Tyrosine on one helix of the target marks the centre of this site, within reach of both antibody chains, with nonpolar side chains and a cluster of acids around it. The target is an NTP pyrophosphohydrolase MazG-like domain-containing protein from Bacillales, and the binder is an antibody Fv.

Target sequence: MNLGHFQQYVQEFCKEKGFEDVTDEQRYLYLMSEVGEVSDALLKLQFAGEDKKTDIRDNLGHELFDVIWNAVEIANRHDIDLTKSFEEKMKINHGREW

Starting design: VH: QVQLVQSGAEVKKPGSSVKVSCKASGDSLRNRQTSWVRQAPGQGLEWMGGIIPFADKTNYAPKFQDTVTITADKSTNTVYMEMRSLRSEDTAVYYCASSRLKQHTYDGLDPWGQGTLVTVSS VL: QSALTQPASVSGSPGQSITISCTGTSSDIGRYDFVSWYQQHPGKAPKLMIFDVSNRPSGVSNRFSGSKSGNTASLTISGLQVEDEADYYCSSYTPSNFSVVFGGGTKLTVL

Here is the predicted structure of the unmutated complex.
């Protein structure tokens, strides 16, 4: 699965499940909630004993996926081709002197 | 991994108000929706409203919007429900319950607090 | 406003299967797959049994299953046991306004 296929999958899922009813303001709330979950998982990882770290990392992976999902939904709503955006950004980054 | 503990039972007179607390331990309520649900004796569950603390966003069922105020204190990981102008019909158990705020799934209300009995009598 | 419609009561014998219905509208159950079911024993807080129509939380017996068709969700309990005697509530979540609505509840009697 590439980024374009994932973007299409998320679009079809949102149409089927009625998520097109959600306003842009409400999408912000959903996105920020998932960012908060990532932050909470990172904080837990900082203080966890080794016996807990695998479960916390698995949860972090799921929360990161939820952030990516929300970002893709925002892109779809605004007709943004993320593959194109990625390619353009990579050209910009490679042209910069570091 | 969230546990919800509510304040203790209350006896109130008609016309007064009550404020019930719901304190979370084990995890933060900041990114979750906390709902208040009441149950009168022998009756079903009624959703009263909820709050999303990080945005201070509240939503109320129409029946309760004029008499109920839901607030959060993020520093103490506590959500409050205040009901004003109490009537004897407001005698009920009041629950807090939590849900994750996800767009592509809804995990339901889990966990629930133990409930707070509010008795309104003269 | 209008709650989801459940039968007031259902009954079954130990070992049988029963189904509890939950009927909404094309604006709630017919629109979204955010249906949950709760079990409540007398004097206890509700317990989440099913979410997202058919998913079981960890620790919930596979005797409990959920489904949906059109505007009606169903909870099926197979292999009925005496401890399944309780009140059961469906609910629907609306993502565009973060609201929850409950059904009127169904008393399950195990005879």
């Amino acid at each position: 699965m590439n980024l374009g296929h994932f973007q299409q999958y998320v679009q079809e899922f949102c149409k089927e499940k009625g998520f097109e009813d959600v306003t842009d303001e409400q999408r912000y709330l959903y996105l920020m909630s998932e960012v908060g979950e990532v932050s909470d998982a990172l904080l837990k990882l900082q203080f966890a004993g080794e016996d807990k770290k695998t479960d916390i990392r698995d949860n972090l992976g799921h929360e990161l996926f939820d952030v990516i999902w929300n970002a893709v939904e925002i892109a779809n709503r605004h007709d943004i081709d993320l593959t194109k955006s990625f390619e353009e950004k990579m050209k910009i980054n490679h042209g910069r002197e570091w | 991994q969230v546990q919800l503990v509510q304040s203790g039972a209350e006896v109130k007179k008609p016309g007064s108000s009550v404020k019930v607390s719901c304190k979370a331990s084990g995890d933060s309520l900041r990114n979750r929706q906390t709902s208040w649900v009441r149950q009168a004796p022998g009756q079903g569950l009624e959703w009263m409203g909820g709050i999303i603390p990080f945005a201070d966003k509240t939503n109320y069922a129409p029946k309760f919007q004029d008499t109920v105020t839901i607030t959060a204190d993020k520093s103490t990981n506590t959500v409050y429900m205040e009901m004003r102008s109490l009537r004897s019909e407001d005698t009920a158990v009041y629950y807090c319950a939590s849900s994750r705020l996800k767009q592509h799934t809804y995990d339901g209300l889990d966990p629930w607090g133990q409930g707070t009995l509010v008795t309104v009598s003269s | 406003q209008s709650a989801l419609t459940q039968p007031a009561s259902v009954s079954g014998s130990p070992g049988q299967s029963i189904t509890i219905s939950c009927t909404g509208t094309s604006s709630d159950i017919g629109r979204y797959d955010f249906v949950s079911w709760y079990q409540q024993h007398p004097g206890k807080a509700p317990k989440l049994m099913i979410f997202d129509v058919s998913n079981r939380p960890s620790g919930v017996s596979n005797r409990f299953s959920g489904s949906k068709s059109g505007n009606t969700a169903s909870l099926t309990i197979s292999g009925l046991q005496v401890e399944d005697e309780a009140d059961y509530y469906c609910s629907s979540y609306t993502p565009s306004n973060f609201s929850v609505v409950f059904g009127g509840g169904t008393k399950l009697t195990v005879l």

All structures and binding outcomes here are computed, and none has been checked by experiment. Binder residues are marked heavy or light, and unmarked residues belong to the target. Numbering runs sequentially along each chain. Each variant is made from, and compared with, the parent sequence, the best design up to that point.

## Heavy 28

Heavy S28R replaces a CDR-H1 serine that only grazes Asp40. The edit is classed as affinity-neutral in the prediction and is not kept. The arginine forms a salt bridge with Asp40, but a charge pair at the edge of the site may gain little over contact with water.

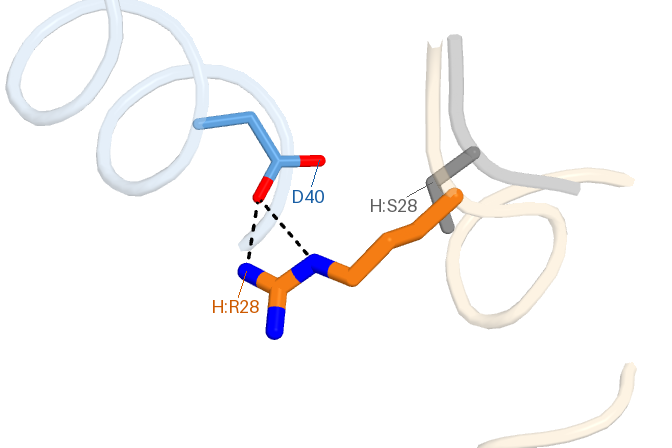
Heavy S28R beside Asp40, with the old side chain in gray, the new one in orange and target residues in blue. Only one of the repeated predictions is pictured each time, with dashes for its possible hydrogen bonds; a bond that most other predictions lack is treated as absent in the text.

## Heavy 57 and 103

Heavy K57Y changes a lysine that brushes Leu29. Heavy Q103S shortens a glutamine that lies against Phe19, Tyr30 and Glu73 and hydrogen bonds to the last. Predicted recognition of the target is better, and both edits enter the parent sequence. The tyrosine rests on Leu29 and the serine bonds to Asn70. Either added nonpolar contact or an easier fit for CDR-H3 could be responsible.

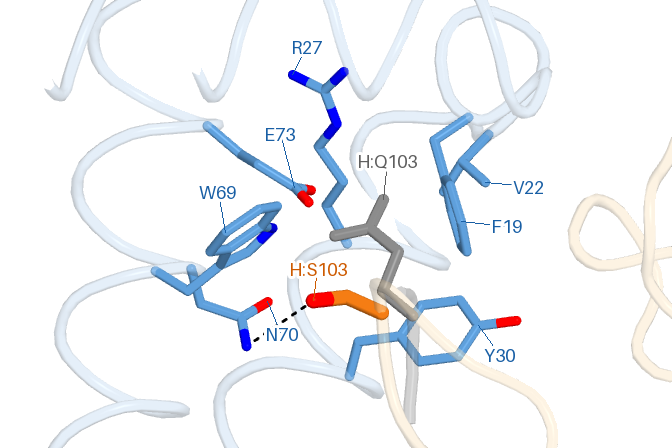
Heavy Q103S among target residues including Phe19, Tyr30, Asn70 and Glu73.

## Heavy 32 and 101, light 31 and 96

Heavy R32K alters a marginal contact with Glu37, and heavy L101R replaces a leucine against Tyr30 and Ser33. Light R31L removes the salt-bridge partner of Asp21, and light S96Q lengthens a serine touching Asp21 and Gln26. Introducing these edits sharply lowers predicted affinity, so they are dropped. The variant cannot be placed reliably on the target, though a charge in the leucine's nonpolar seat is a plausible cost.

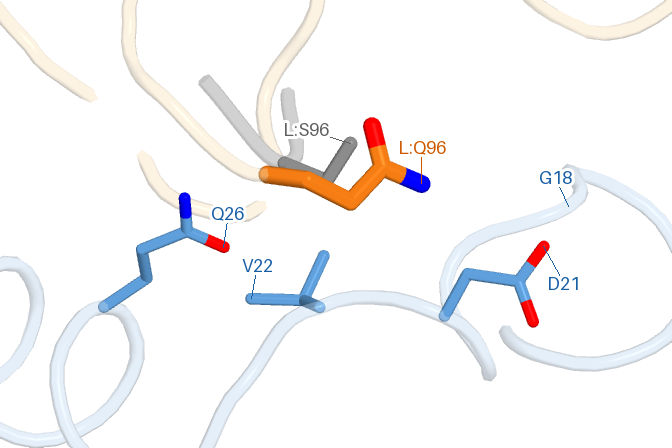
Light S96Q with Gly18, Asp21, Val22 and Gln26.

## Heavy 32 and 101, light 31 and 98

Heavy R32K, heavy L101F and light R31F revisit the positions by Glu37, Tyr30 and Asp21, while light F98W enlarges a ring lying on Gln26, Leu29 and Tyr30. According to the prediction, the variant is worse at holding the target, and the parent sequence stays. The new rings all find contacts, but the light 31 salt bridge goes, as does the grip of heavy Asn31 on Ser33 and Gly36. Extra bulk apparently does not repay those losses.

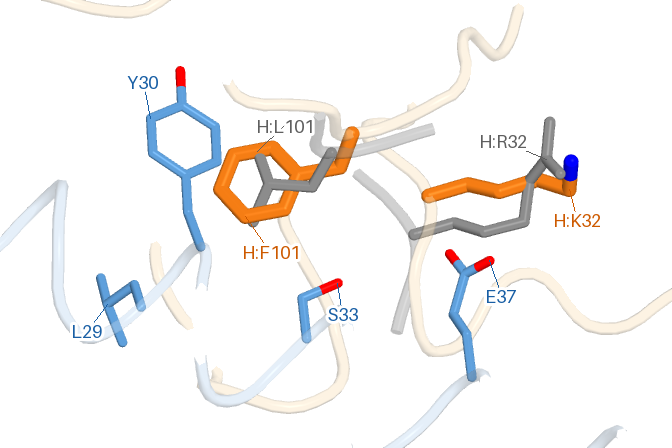
Heavy L101F and R32K with Leu29, Tyr30, Ser33 and Glu37.

## Heavy 100, 101 and 103, light 98

Heavy R100H replaces the arginine bridging Glu37 and Glu63. Heavy L101I and S103T change residues touching Tyr30 and Asn70 respectively, and light F98D swaps the ring on Leu29 for an acid. The computed classification is strongly affinity-reducing, and nothing is kept. The histidine hardly reaches Glu37, the isoleucine loses Ser33, and the aspartate trades packing for hydrogen bonds to Gln26 and Tyr30. Lost charge pairing and lost nonpolar cover probably both matter.

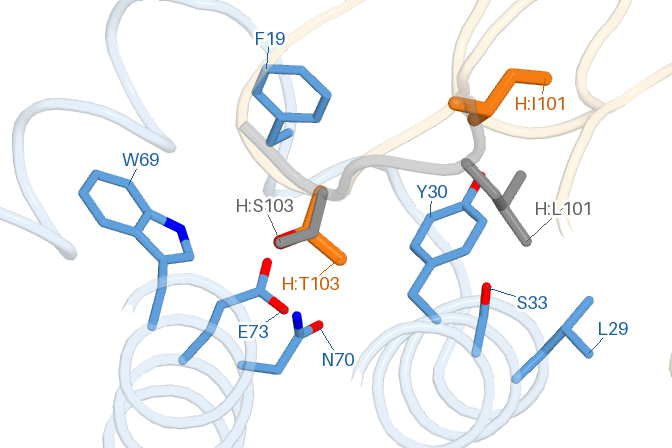
Heavy S103T and L101I with target residues including Tyr30, Ser33 and Asn70.

## Heavy 101, light 32, 96 and 98

Heavy L101T changes the leucine on Tyr30, and light Y32N the tyrosine touching Gly18 and Asp21. Light S96G removes a side chain beside Asp21, and light F98Y adds a hydroxyl to the ring on Gln26, Leu29 and Tyr30. Modelled recognition is far poorer, and the variant is set aside. No dependable bound structure emerges, so reduced packing from the smaller side chains is only a guess.

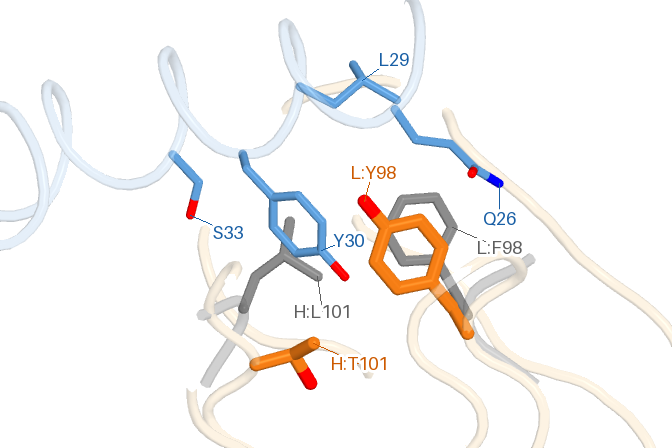
Light F98Y and heavy L101T with Gln26, Leu29, Tyr30 and Ser33.

## Heavy 104 and 107, light 31

Heavy H104L replaces a histidine that sits against Phe13 and Trp69 and bonds to Asp66. Heavy D107E changes a residue without lasting target contact, and light R31K changes the partner of Asp21. Introducing the three raises predicted affinity, and all are carried forward.

The leucine keeps both aromatic contacts without the hydrogen bond, while the lysine keeps the salt bridge and adds Gly18. The heavy Ser103 side chain gains a bond to Glu34, and heavy Tyr57 reaches Glu25. Leucine may suit the aromatic pocket better than polar histidine, although its share is not isolated.

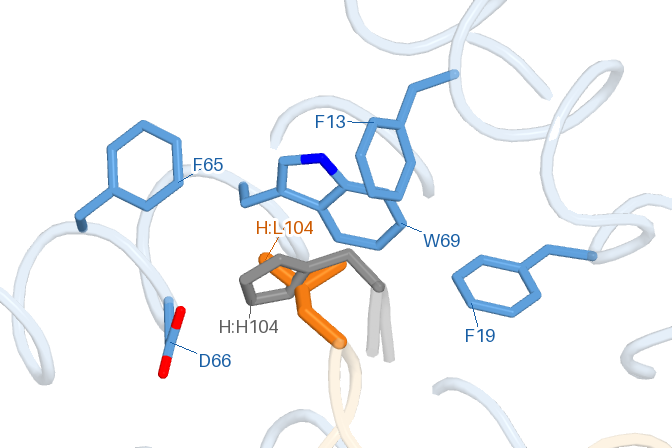
Heavy H104L with Phe13, Phe19, Phe65, Asp66 and Trp69.

## Heavy 57 and 101, light 33

Heavy Y57F trims the tyrosine on Glu25 and Leu29, heavy L101M replaces the leucine on Leu29, Tyr30 and Ser33, and light D33Q neutralizes the partner of Lys17. The prediction makes this binder worse at holding the target, so the edits are dropped. The phenylalanine loses Glu25, the methionine loses Leu29, and the glutamine scarcely meets Lys17. Several small losses seem to add up.

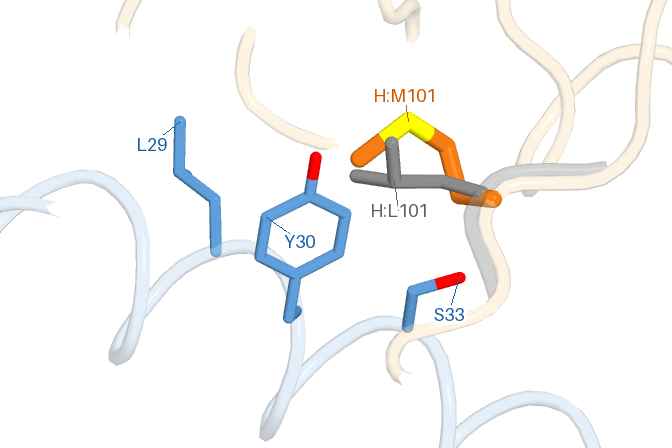
Heavy L101M with Leu29, Tyr30 and Ser33.

## Heavy 103

Heavy S103I replaces the serine that touches Tyr30 and hydrogen bonds to Glu34 and Asn70. This edit is predicted to be strongly affinity-reducing, and the serine stays. Isoleucine contacts Arg27 and Trp69 instead and makes none of those bonds. Because the edit stands alone, the loss traces to this position, where a branched, nonpolar side chain probably leaves polar target groups without a partner.

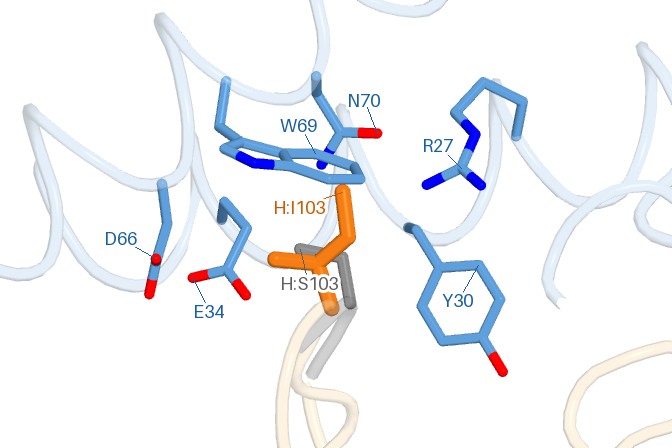
Heavy S103I with target residues including Arg27, Glu34, Trp69 and Asn70.

## Heavy 54 and 100, light 32 and 33

Heavy F54V removes the ring covering Leu29, Met32 and Ser33, and heavy R100H the arginine paired with Glu37 and Glu63. Light Y32L and D33Y change the residues on Gly18 and Lys17 respectively. Predicted recognition is much poorer, and the parent sequence is unchanged. There is no trustworthy model of the complex, but giving up the arginine's salt bridges is a likely burden.

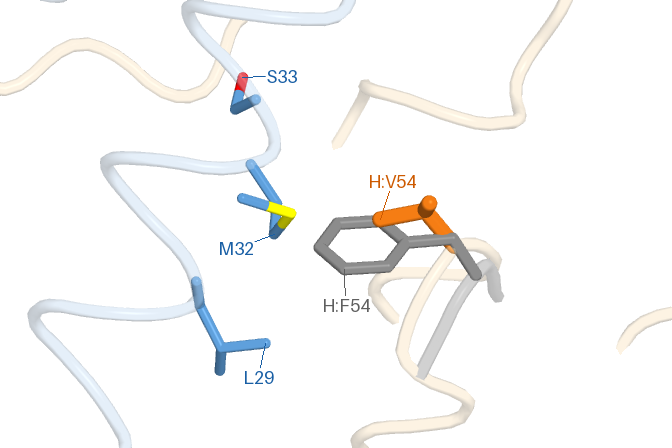
Heavy F54V with Leu29, Met32 and Ser33.

## Light 33 and 97

Light D33E lengthens the acid paired with Lys17, and light N97S shortens a residue that skims Gln26. Introducing them keeps predicted affinity about level, and neither is adopted. The glutamate only brushes Lys17, and the serine remains marginal. This suggests that the Lys17 salt bridge contributes little.

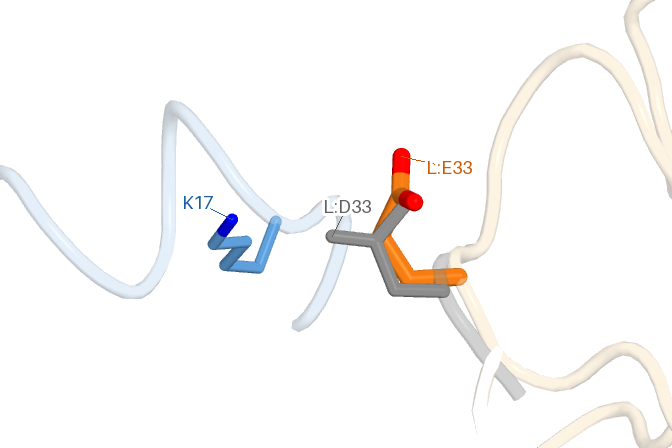
Light D33E beside Lys17.

## Heavy 54, 100 and 104

Heavy F54M changes the ring on Leu29, Met32 and Ser33, heavy R100Y the arginine at Glu37 and Glu63, and heavy L104I the leucine against Phe13 and Trp69. According to the prediction, the binder becomes far worse at holding the target, and the variant is discarded. Methionine and isoleucine keep their predecessors' partners, whereas tyrosine lies on Glu37 without either salt bridge. The missing bridges are the likeliest cause.

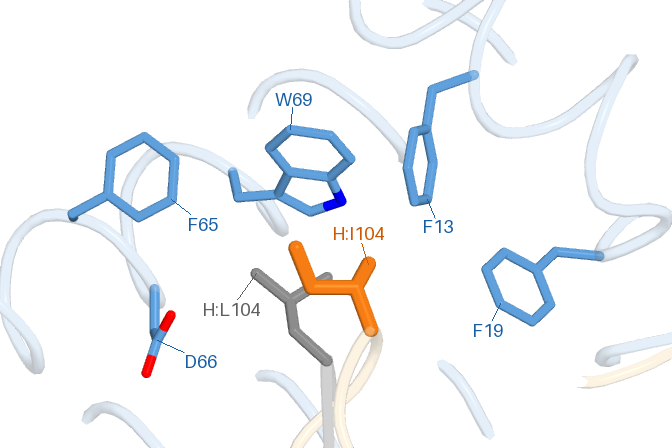
Heavy L104I with Phe13, Phe19, Phe65, Asp66 and Trp69.

## Heavy 57 and 101, light 32

Heavy Y57W enlarges the ring on Glu25 and Leu29, heavy L101F the leucine on Leu29, Tyr30 and Ser33, and light Y32W the ring on Gly18. The computed classification is strongly affinity-reducing, and the edits are dropped. Heavy Trp57 loses Glu25, the phenylalanine keeps the leucine's partners, and light Trp32 adds Phe19. These contacts do not explain so large a fall.

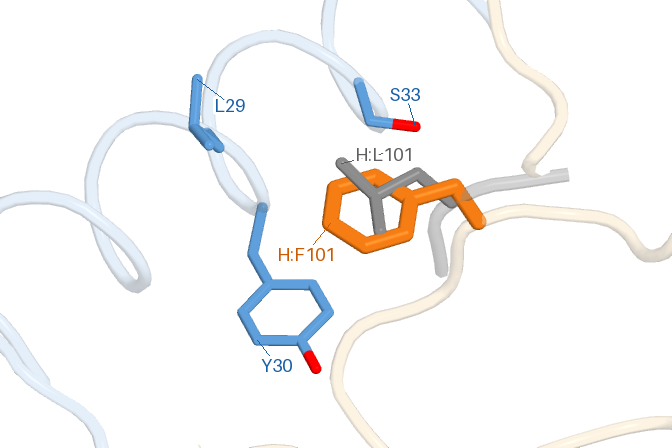
Heavy L101F with Leu29, Tyr30 and Ser33.

## Heavy 31, 99 and 104, light 97

Heavy N31F replaces an asparagine whose backbone bonds to Ser33, and heavy L104Y enlarges the leucine on Phe13 and Trp69. Heavy S99V and light N97T alter residues with little or no target contact. Predicted recognition is poorer, so none is kept. The phenylalanine adds Gly36 and the tyrosine adds Phe65 and Asp66, yet heavy Arg100 loses its bridge to Glu37 and heavy Leu101 leaves Leu29. Larger residues may push their neighbours out of place.

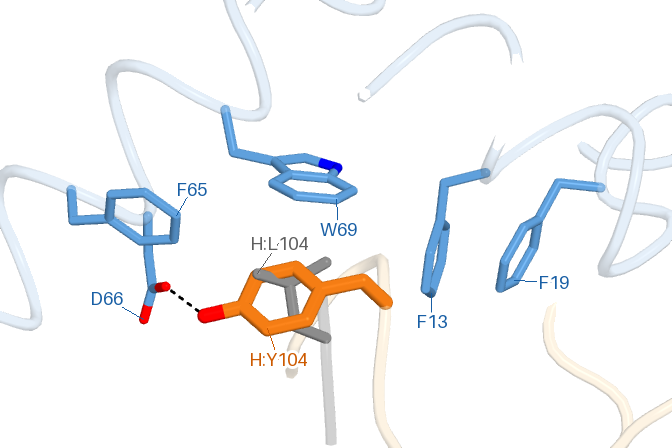
Heavy L104Y with Phe13, Phe19, Phe65, Asp66 and Trp69.

## Heavy 54 and 100, light 93

Heavy F54L changes the ring on Leu29, Met32 and Ser33, heavy R100K the partner of Glu37 and Glu63, and light Y93F a tyrosine hydrogen bonded to Tyr30. Introducing them greatly lowers predicted affinity, and the parent sequence stays. The leucine retains only Met32, the lysine forms neither salt bridge, and the phenylalanine loses the hydrogen bond. Charge alone seems insufficient at heavy 100, perhaps because lysine lacks arginine's reach.

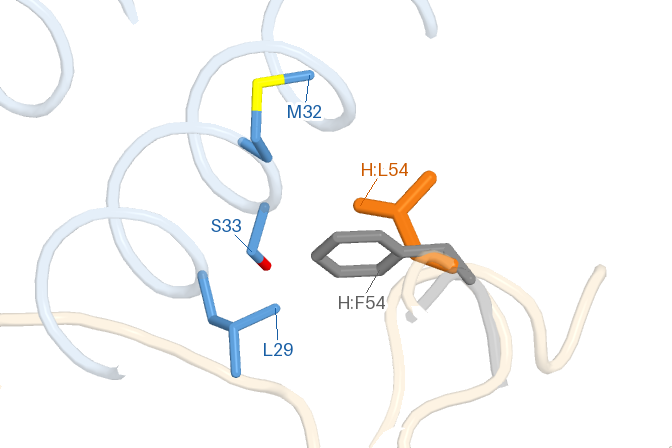
Heavy F54L with Leu29, Met32 and Ser33.

## Heavy 53

Heavy P53M replaces a CDR-H2 proline with no consistent target contact. According to the prediction, the binder is better at holding the target, and the edit is kept. Methionine makes no lasting contact either, but heavy Asn31 regains its packing and hydrogen bond at Gly36. The benefit is probably indirect, through the shape of the neighbouring loops.

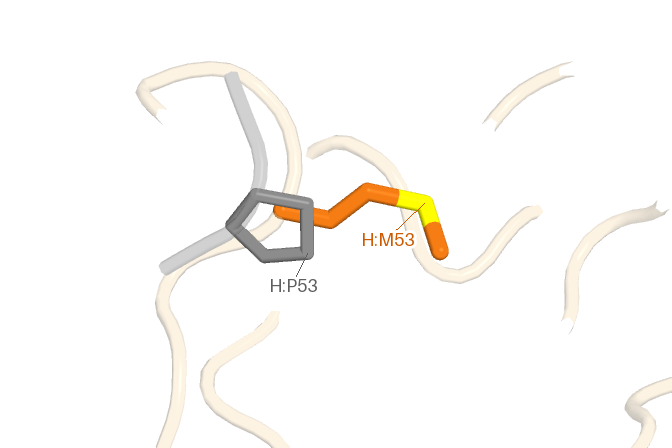
Heavy P53M, with no target residue near enough to be drawn.

## Heavy 28, light 94, 96 and 97

Heavy S28H and light T94N change residues without stable target contact. Light S96A trims a serine touching Asp21, Val22 and Gln26, and light N97T alters a residue grazing Gln26. The computed classification is affinity-enhancing, and all four are adopted. Histidine hydrogen bonds to Asp40, while alanine stays on Asp21 and Gln26 but gives up Val22 and the hydroxyl's bond. The Asp40 bond may help, though arginine's salt bridge there did not, so credit remains uncertain.

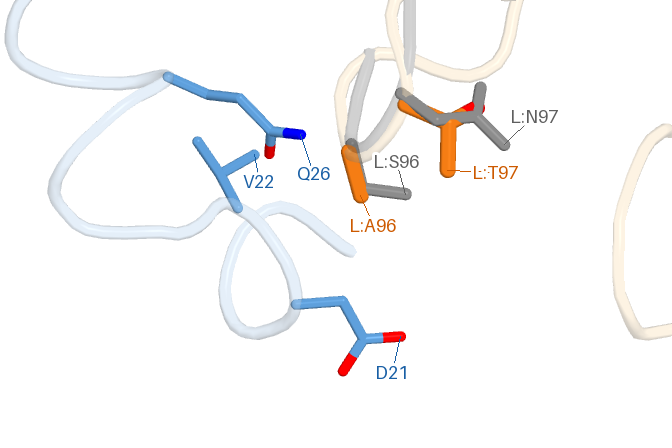
Light S96A and N97T with Asp21, Val22 and Gln26.

## Heavy 30, light 32, 34 and 98

Heavy R30N replaces an arginine skimming Asp40. Light Y32F, F34Y and F98Y change rings on Gly18, Phe19 and the Tyr30 helix respectively. Modelled recognition is poorer, and nothing is kept. The rings retain their partners, light Tyr98 adds a bond to the Gln26 backbone, and heavy Asn30 leaves Asp40 as heavy Asn31 bonds to it. The contacts offer no clear explanation.

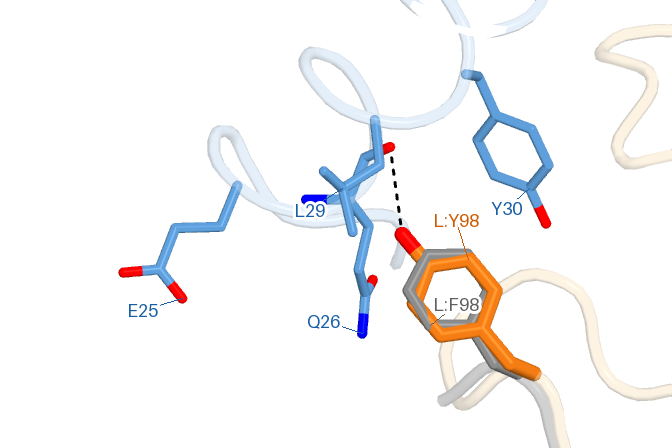
Light F98Y with Glu25, Gln26, Leu29 and Tyr30.

## What the target wants

The best design carries heavy S28H, P53M, K57Y, Q103S, H104L and D107E with light R31K, T94N, S96A and N97T. It is predicted to bind far better than the start, with a confidently modelled interface.

Final design: VH: QVQLVQSGAEVKKPGSSVKVSCKASGDHLRNRQTSWVRQAPGQGLEWMGGIIMFADYTNYAPKFQDTVTITADKSTNTVYMEMRSLRSEDTAVYYCASSRLKSLTYEGLDPWGQGTLVTVSS VL: QSALTQPASVSGSPGQSITISCTGTSSDIGKYDFVSWYQQHPGKAPKLMIFDVSNRPSGVSNRFSGSKSGNTASLTISGLQVEDEADYYCSSYNPATFSVVFGGGTKLTVL

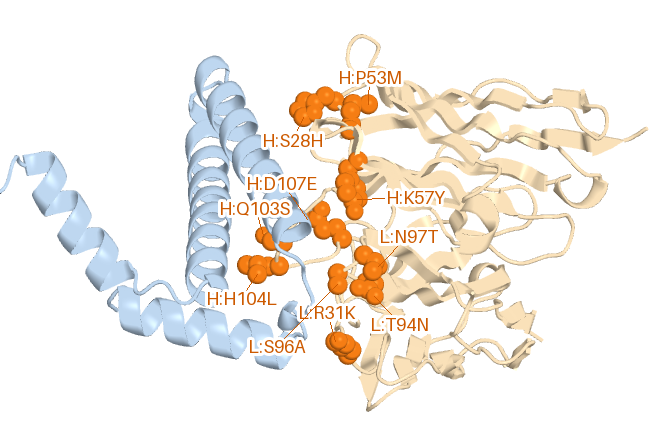
The final complex, with the target in pale blue, the binder in pale orange and changed side chains as orange spheres.

The predictions favor a CDR-H3 that meets the acidic cluster with heavy Arg100 on Glu37 and Glu63, and heavy Lys102, never edited, on Glu34, Glu63 and Asp66. Beside these they favor a small polar serine at heavy 103 and leucine at heavy 104, against Phe13 and Trp69. Around Leu29 and Tyr30 they favor nonpolar cover from heavy Phe54, Tyr57 and Leu101 and light Phe98, with a basic residue at light 31 facing Asp21.

They disfavor isoleucine at heavy 103 and every variant that replaces heavy Phe54, Arg100, Leu101 or light Phe98, although those four only ever change alongside other edits. Adding bulk to the final core is therefore a poor bet, while the rim and loop-supporting positions such as heavy 53 leave more room for change.